# Substitutions in a minibinder against a Bacillaceae group-specific protein

The target is a group-specific protein from Bacillaceae, or possibly one domain of it.

Target sequence: MIGLKTVSTGVLRKEPVTISAVVNLVNTGLSCEQVVIEVWNWSSYSNPVQLPVLIGNNQPVDFPYSLPAGNLAVMYTNLSGVLFYEVRVTYAEDTNIVVNSFGRSNALAAQEGNTVLNNQFVQIESDCS

Starting binder sequence: SLPDRRVRELLRQIRALAEEVEREGRLSEEQEKRAERLVKKVRKILDQNPGVDKKLVREFLELIRRIQRGRGQ

Predicted structure:
């Protein structure tokens, strides 16, 4: 089968202490996979705005990101001033990518109210044509 | 570069296939098999060559999306 799938957290209310959204991606497959992550600010309700996605020490991610087999990638987005947000991840349908997202506080603690584990992501349509 | 050129050649074929699917309004079983062969070739090159031009990789993903729309009802 050929195709891409996009999975989403749905729109989440940011917990007050959450300052960033973190996305952990593990490629449990055997070959490198191309991955796209989008973080959307829905605070306006009607005009979602894409937020920057970072890796490492504040480095912008150039998408699609090439995720080697057996590797973890940790990406994050600053949620300062954000009330509602959504994480979307796109990858090939027949791959073994495991995605978890969580909110992180200033103390680097994961925030359960902004945690979406791989099996809680929902598949959505990858384009709005 | 040589990997970029190989990807570009494959993308021309994938683009032609996407245009076929769009004209017909559906993705046939034969077209899906052709797409699978071409996509596998591109993915193999990308796996072996991490330095391929990102513009080509973006176009590759967009072409996959165009073809898979032919599965729609």
């Amino acid at each position: 089968m050929i195709g891409l799938k996009t999975v989403s957290t749905g729109v989440l209310r940011k917990e007050p202490v959450t300052i960033s959204a973190v996305v952990n991606l593990v490629n449990t497959g055997l070959s490198c996979e191309q991955v796209v992550i989008e973080v959307w600010n829905w605070s306006s309700y009607s005009n979602p705005v894409q937020l920057p996605v970072l890796i490492g020490n504040n480095q912008p991610v150039d998408f699609p990101y090439s995720l080697p087999a057996g590797n973890l990638a940790v990406m994050y987005t600053n949620l300062s001033g954000v009330l509602f947000y959504e994480v979307r991840v796109t990858y090939a349908e027949d791959t073994n990518i495991v995605v978890n997202s969580f909110g992180r506080s200033n103390a680097l603690a994961a925030q359960e109210g902004n945690t979406v584990l791989n099996n809680q992501f929902v598949q959505i349509e990858s384009d709005c044509s | 570069s040589l990997p970029d050129r190989r990807v570009r050649e494959l993308l021309r074929q994938i683009r032609a296939l996407a245009e076929e699917v769009e004209r017909e309004g559906r993705l046939s079983e034969e077209q899906e098999k052709r797409a699978e062969r071409l996509v596998k070739k591109v993915r193999k090159i990308l796996d072996q060559n991490p330095g391929v031009d990102k513009k080509l990789v973006r176009e590759f993903l967009e072409l996959i999306r165009r073809i898979q729309r032919g599965r729609g009802q």

Binding has not been measured, and every structure and outcome here is a computer prediction.

## Contacts along the binder's helices

Is predicted binding diminished in the mutant with R to N at position 43, V to H at 57 and R to E at 71?

Yes, greatly, and no reliable bound pose is found. In the starting binder, R43 forms salt bridges with target E33 and D94, V57 rests on target Q34 and P64, and R71 pairs with target E93 and hydrogen-bonds to the I2 backbone. Removing positive charge beside these acids, and reversing it at 71, is a plausible cause. The starting design remains the incumbent, the best so far, on which each mutant is built.

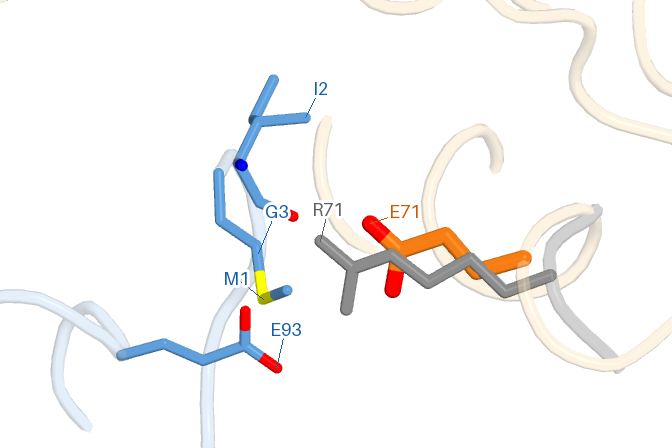
R to E at position 71, overlaid on the earlier pose near target M1, I2, G3 and E93, with the old side chain gray, the new one orange and the target blue. Only one of the repeated predictions is pictured each time, with dashes for its possible hydrogen bonds; the description keeps to bonds found in a majority of the models.

Is the combination of R to M at position 65, Q to E at 68 and R to Y at 69 bad news for predicted binding?

Yes, very bad news, with no trustworthy pose. The incumbent's R65 lies against target L4, Q68 touches target G3 and hydrogen-bonds to the L4 backbone, and R69 pairs with target D127. Tyrosine cannot form that salt bridge, and glutamate lacks glutamine's hydrogen-bond donor, so either could contribute.

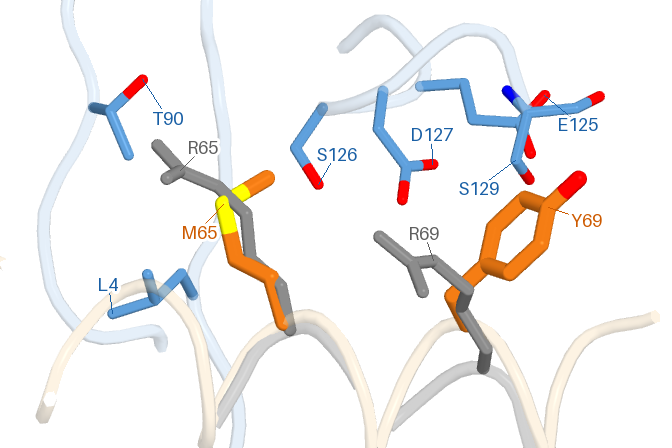
R to M at position 65 and R to Y at 69, overlaid on the earlier pose near target L4 and D127.

Does the model show gain, loss or no change from K to Q at position 54, R to K at 58 and L to Y at 61?

A large loss, and the binder cannot be placed with confidence. In the incumbent, K54 and R58 hydrogen-bond to the backbone of the target's D62–P64 loop, R58 also pairs with D62, and L61 nestles among target L4, Q34 and P64. Lysine keeps arginine's charge but offers less reach, while tyrosine may be too bulky for the leucine's place.

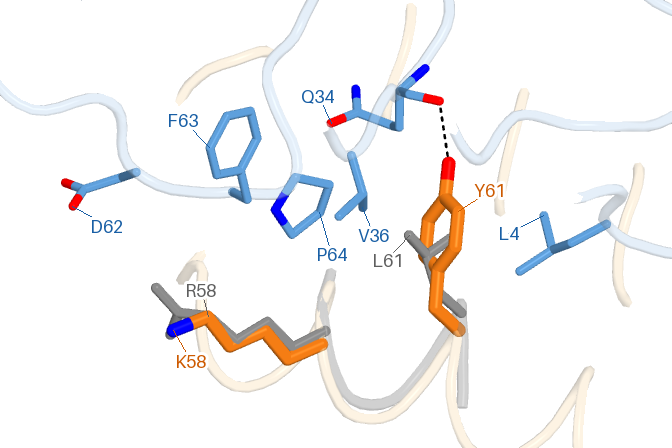
L to Y at position 61 and R to K at 58, with target L4, Q34, D62 and P64.

Judge the mutant with V to W at position 39, Q to F at 68 and R to K at 71: does modelled binding drop?

Yes, steeply, leaving no dependable pose. All three original residues meet the target's N-terminal stretch: V39 rests on I2, while Q68 and R71 bond to its backbone. Tryptophan may crowd target I2, and a phenylalanine side chain cannot hydrogen-bond, but their effects cannot be separated.

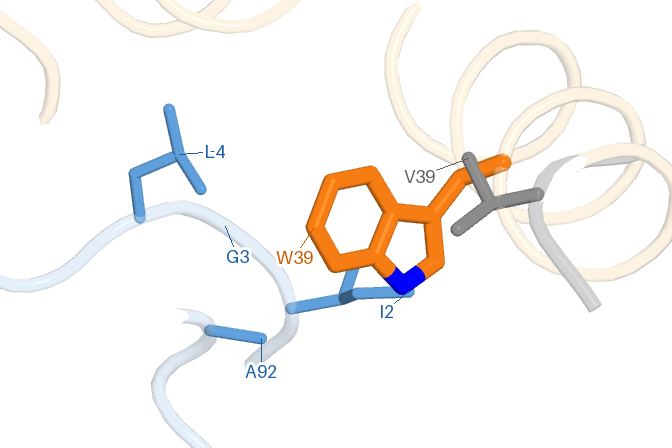
V to W at position 39, with target I2, G3, L4 and A92.

## Helix 2 and its surroundings

Do E to D at position 36, D to S at 47 and E to R at 62 do anything to predicted binding?

Yes, they strengthen it, and this mutant becomes the incumbent. Binder S47 keeps the aspartate's hydrogen bond to the target C32 backbone and leans on C32 instead of S31. Binder D36 only grazes target M1 and I2, giving up the glutamate's backbone bond, and R62 has no lasting contact. Binder L61 also loses target Q34, and R71 its bond to target I2. These contacts do not explain the gain.

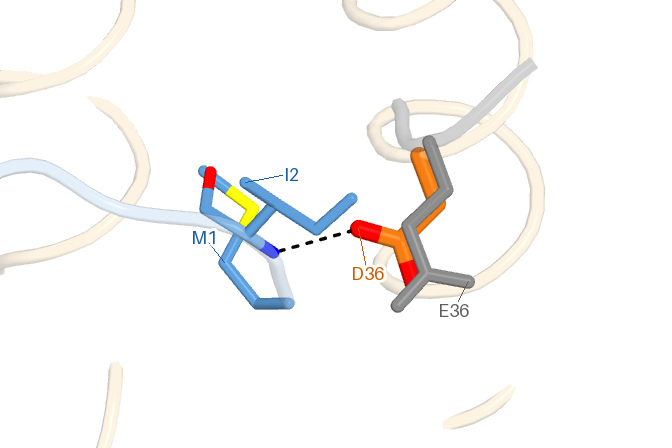
E to D at position 36, beside target M1 and I2.

Is computed binding diminished by K to N at position 40 and R to D at 43?

Yes, severely. Binder K40 only brushes target I2, whereas R43 pairs with target E33 and D94, and neither replacement holds a contact. Binder R71 regains its bond to the target I2 backbone, but S47 loses its bond to C32. Placing an acid beside acids seems the likelier cause.

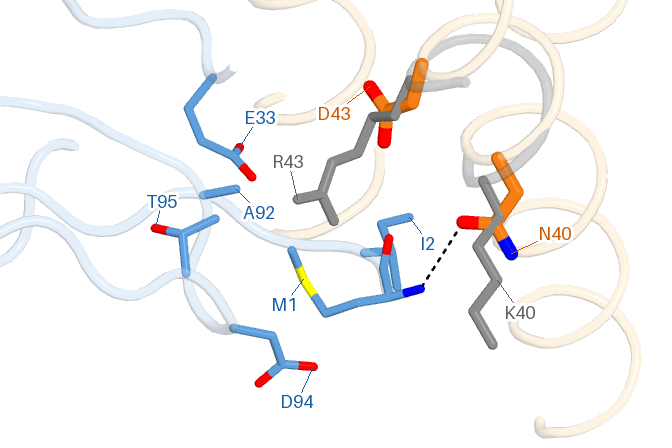
R to D at position 43 and K to N at 40, with target I2, E33 and D94.

Is it bad news for modelled binding to substitute L to M at both position 27 and position 46?

Yes, very. Binder L27, in a loop, and L46, in helix 2, make only glancing contact with target M1 and Q34 respectively. The methionines lose even that, and binder R71 loses its salt bridge with target E93. Such small direct contacts hardly explain the drop; perhaps the leucines support the binder's own fold.

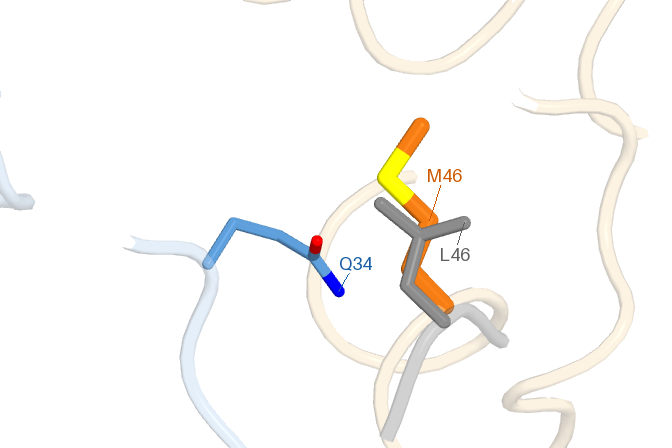
L to M at position 46, near target Q34.

What is the prediction for R to S at position 43 with R to H at 71: gain, loss or no change?

A heavy loss, with no credible pose. The substitutions remove the arginines that pair with target E33, D94 and E93. Serine is short and neutral, and histidine is usually uncharged, so probably neither can satisfy this acidic patch.

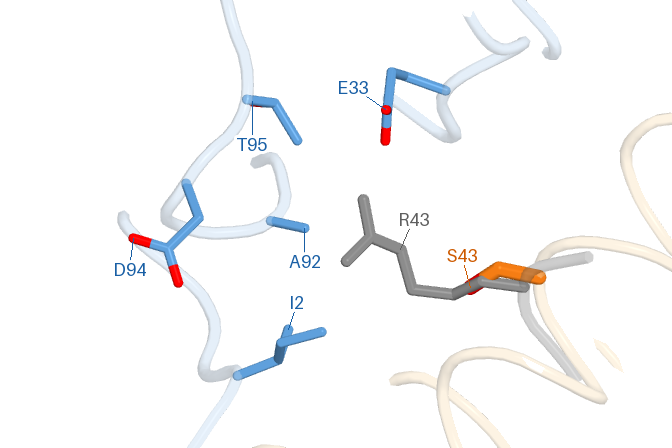
R to S at position 43, with target E33, A92 and D94.

Judge R to Y at position 43, P to A at 50 and R to E at 65: does expected binding drop?

Yes, though less sharply than in the other position 43 mutants. Binder Y43 trades the salt bridges for packing against target I2 and A92, which may partly compensate. Binder E65 still touches target L4 but lacks the arginine's hydrogen bond to T6, and position 50 skims target S66 either way. Elsewhere, binder A35 gains contact with target M1, while S47 loses its bond to C32.

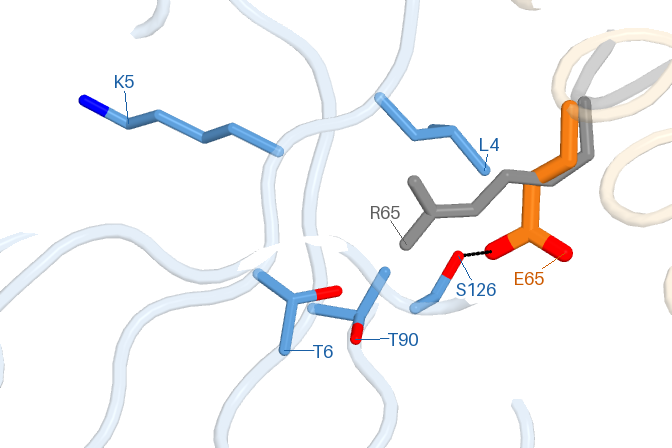
R to E at position 65, with target L4, T6 and S126.

## The surface from target M1 to P64

Do D to W at position 36, V to Y at 57 and R to W at 71 do anything to computed binding?

Yes, they weaken it drastically, and no convincing pose remains. Large rings replace an aspartate near target M1 and I2, a compact valine on target Q34 and P64, and the arginine paired with target E93. Crowding and lost charge are both reasonable suspects.

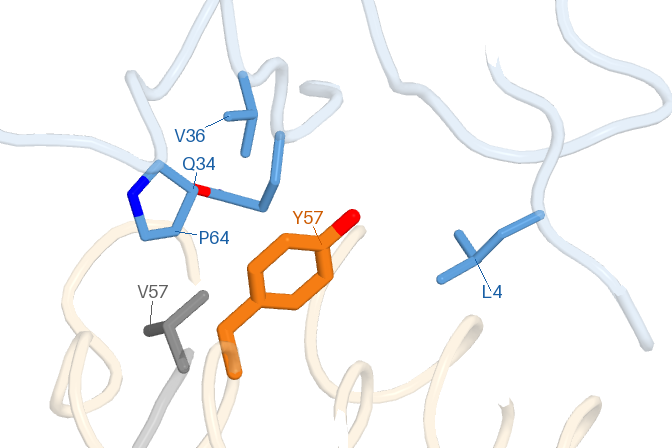
V to Y at position 57, with target L4, Q34, V36 and P64.

Is predicted binding diminished in the mutant with Q to E at position 48, L to M at 61 and R to K at 65?

No, it is enhanced, making this the new incumbent. Binder M61 keeps the leucine's contacts with target L4 and P64 and also reaches V36, so a flexible, unbranched side chain appears to suit this hydrophobic patch. Binder K65 stays on target L4 and exchanges the hydrogen bond to T6 for a salt bridge with D127. Position 48 has no stable contact before or after. No single substitution can claim the gain.

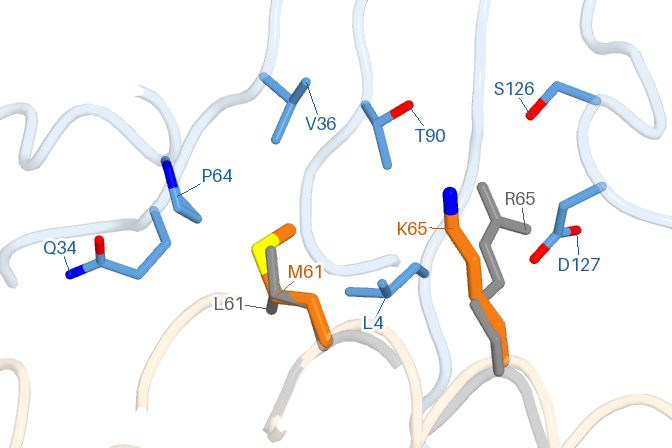
R to K at position 65 and L to M at 61, with target L4, V36, P64 and D127.

Are E to L at position 32, K to V at 40 and Q to V at 68 bad news for modelled binding?

Yes, very bad, and the pose shifts. In the incumbent, E32 and Q68 hydrogen-bond to the backbone of target M1 and L4 respectively, while K40 grazes target I2. None of the hydrophobic replacements holds a contact, and binder D36 and S47 lose their bonds to the target I2 and C32 backbone. Exposed backbone here seems to need polar partners.

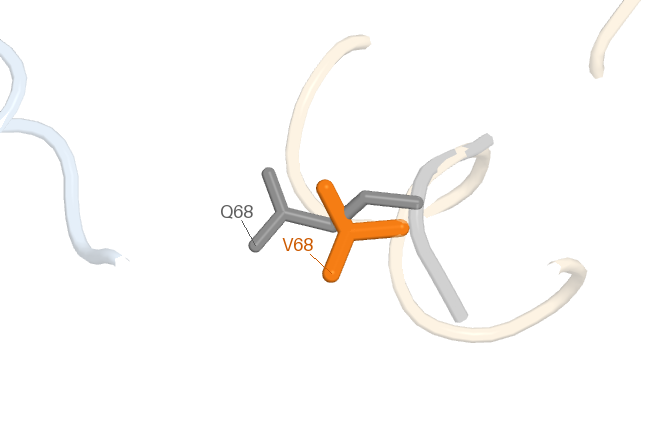
Q to V at position 68, with the old binder overlaid on the new pose and no target residue near enough to draw.

Is gain, loss or no change expected from E to K at position 9 and K to R at 40?

Essentially no change, so the incumbent stays. Binder position 9, in helix 1, has no lasting contact with either charge, and R40 brushes target I2 just as the lysine does.

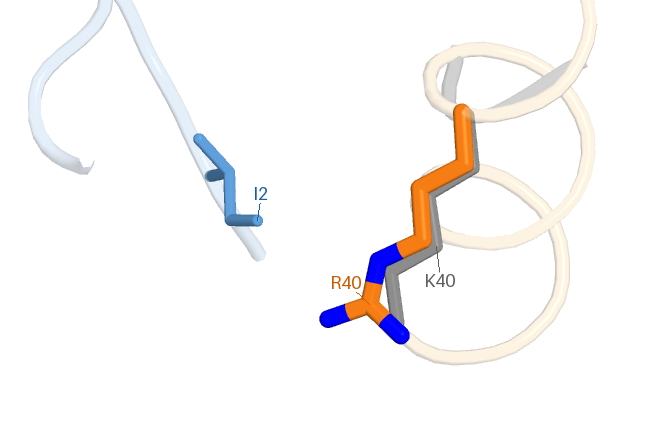
K to R at position 40, near target I2.

Judge K to Y at position 54 with R to V at 58: does predicted binding drop?

Yes, a long way, and the pose becomes uncertain. The incumbent's K54 bonds to the target P64 backbone, while R58 bonds to the F63 backbone and pairs with D62. This second setback on altering the pair suggests that the target loop favors long, positively charged hydrogen-bond donors.

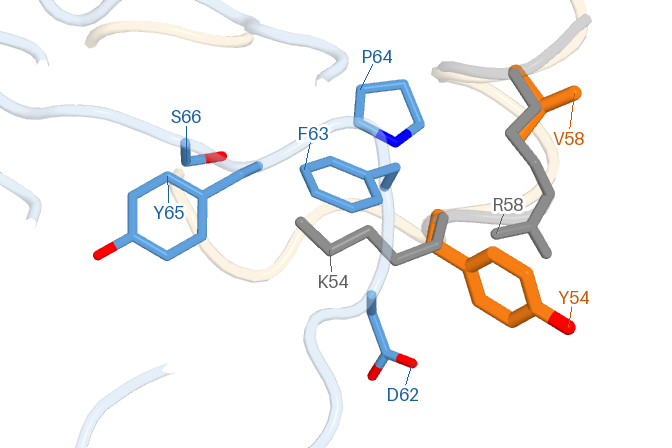
K to Y at position 54 and R to V at 58, beside target D62, F63 and P64.

## The binder's C-terminal end

Do K to R at position 40 and G to Y at 70 do anything to modelled binding?

Yes, they strengthen it, and both pass into the new incumbent. Binder R40 still only skims target I2, and Y70, like the glycine, has no persistent contact. Packing on target M1 passes from binder Q68 to R71. Since R40 made little difference alongside K9, the tyrosine may be responsible, perhaps by steadying the end of helix 3, but it is never tested alone.

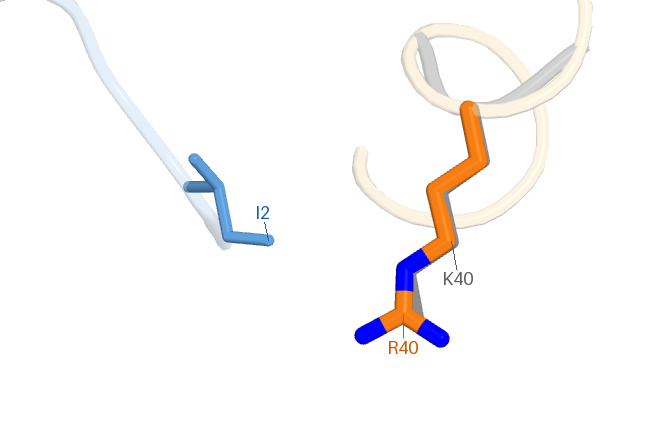
K to R at position 40, beside target I2.

Is computed binding diminished by D to E at position 36, R to Q at 69 and R to K at 71?

Yes, diminished. In this incumbent, D36 rests on target M1 and bonds to the I2 backbone, whereas E36 only grazes them. Binder Q69 forfeits the salt bridge to target D127. Binder K71 still pairs with target E93 but loses the arginine's packing and backbone bond at M1. Any of these losses could matter.

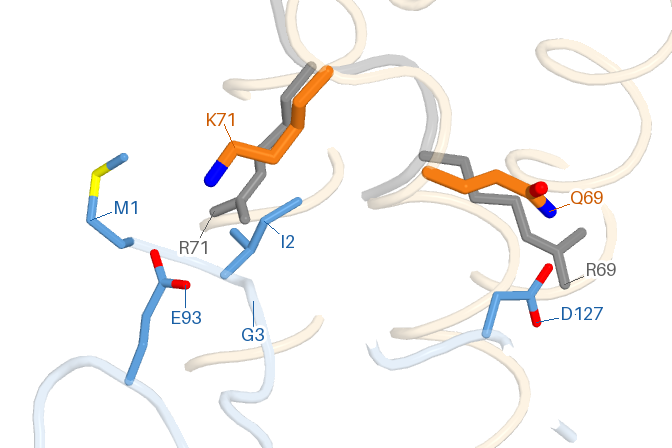
R to K at position 71 and R to Q at 69, with target M1, E93 and D127.

Is the mutant with S to T at position 47, I to M at 64 and R to K at 71 bad news for predicted binding?

Yes, very, although most contacts survive. Binder T47 keeps the bond to target C32 and adds contact with S31, while M64 stays on target G3 and L4 and adds I2. Binder K71 retains the E93 salt bridge and the M1 backbone bond, losing only its packing on target M1. The contacts do not account for so large a fall.

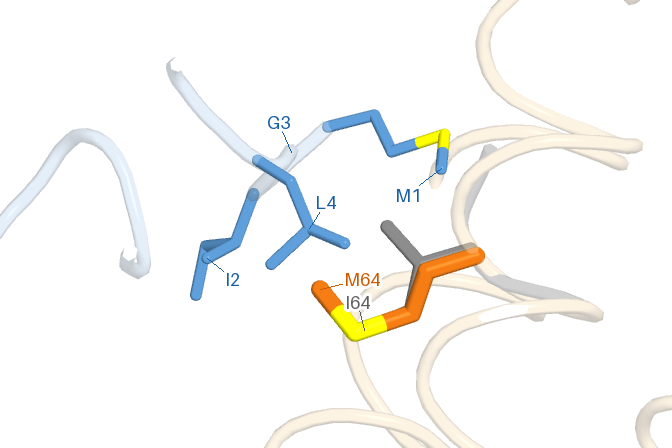
I to M at position 64, with target M1, I2, G3 and L4.

Is it a predicted gain, loss or no change from I to V at position 64 and K to R at 65?

No real change, and the incumbent stands. Binder V64 covers target G3 and L4 as isoleucine does. The incumbent's K65 now only rests on target L4, and R65 exchanges that for hydrogen bonds to target T6 and the S126 backbone. Both substitutions appear tolerated, unless their effects cancel.

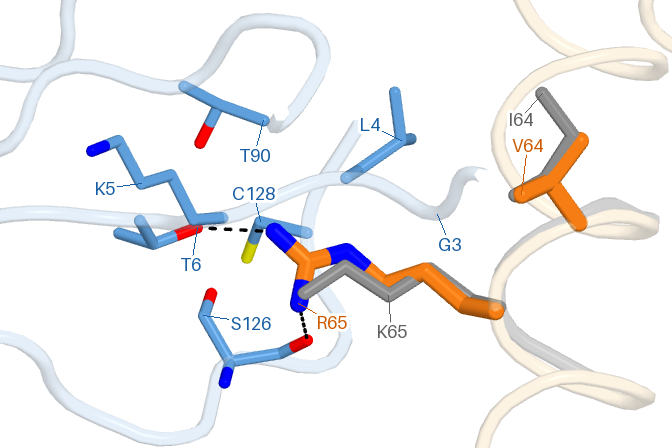
K to R at position 65 and I to V at 64, with target G3, L4, T6 and S126.

## The interface as a whole

The best design carries E to D at position 36, K to R at 40, D to S at 47, Q to E at 48, L to M at 61, E to R at 62, R to K at 65 and G to Y at 70. It is predicted to bind far better than the starting design, with a confidently modelled interface.

Its sequence: SLPDRRVRELLRQIRALAEEVEREGRLSEEQEKRADRLVRKVRKILSENPGVDKKLVREFMRLIKRIQRYRGQ

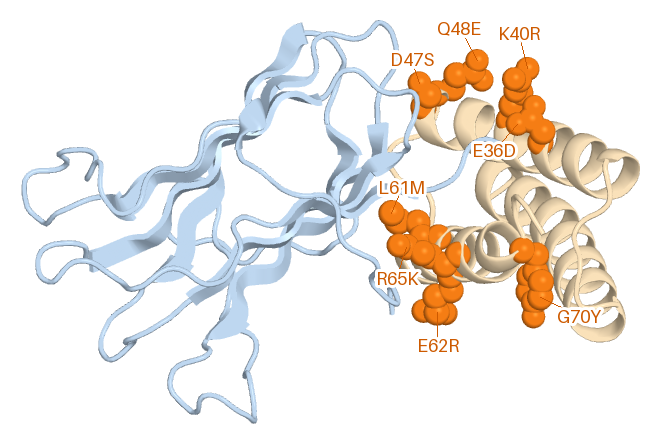
The final complex, with the target pale blue, the binder pale orange and side chains that differ from the start as orange spheres.

Most substitutions are tested in groups, so individual preferences remain inferences. The predictions favor positive side chains facing the target's acids: binder R43 at E33 and D94, R58 at D62, R69 at D127 and R71 at E93, with K54 on the P64 backbone. They also favor polar side chains along exposed target backbone: binder E32, D36 and Q68 on the N-terminal stretch, and S47 at C32.

Between these, the predictions favor moderately sized aliphatic residues: binder V57 on target Q34 and P64, M61 on L4, V36 and P64, and isoleucine or valine at 64 on G3 and L4. Lysine or arginine serves at 65. Every mutant that replaces R43 or R71 fares worse, even with lysine at 71, so both are best kept. The predictions also argue against aromatic rings at 36, 39, 57 or 61, hydrophobic replacements for the backbone-binding residues, and exchanging both L27 and L46 for methionine.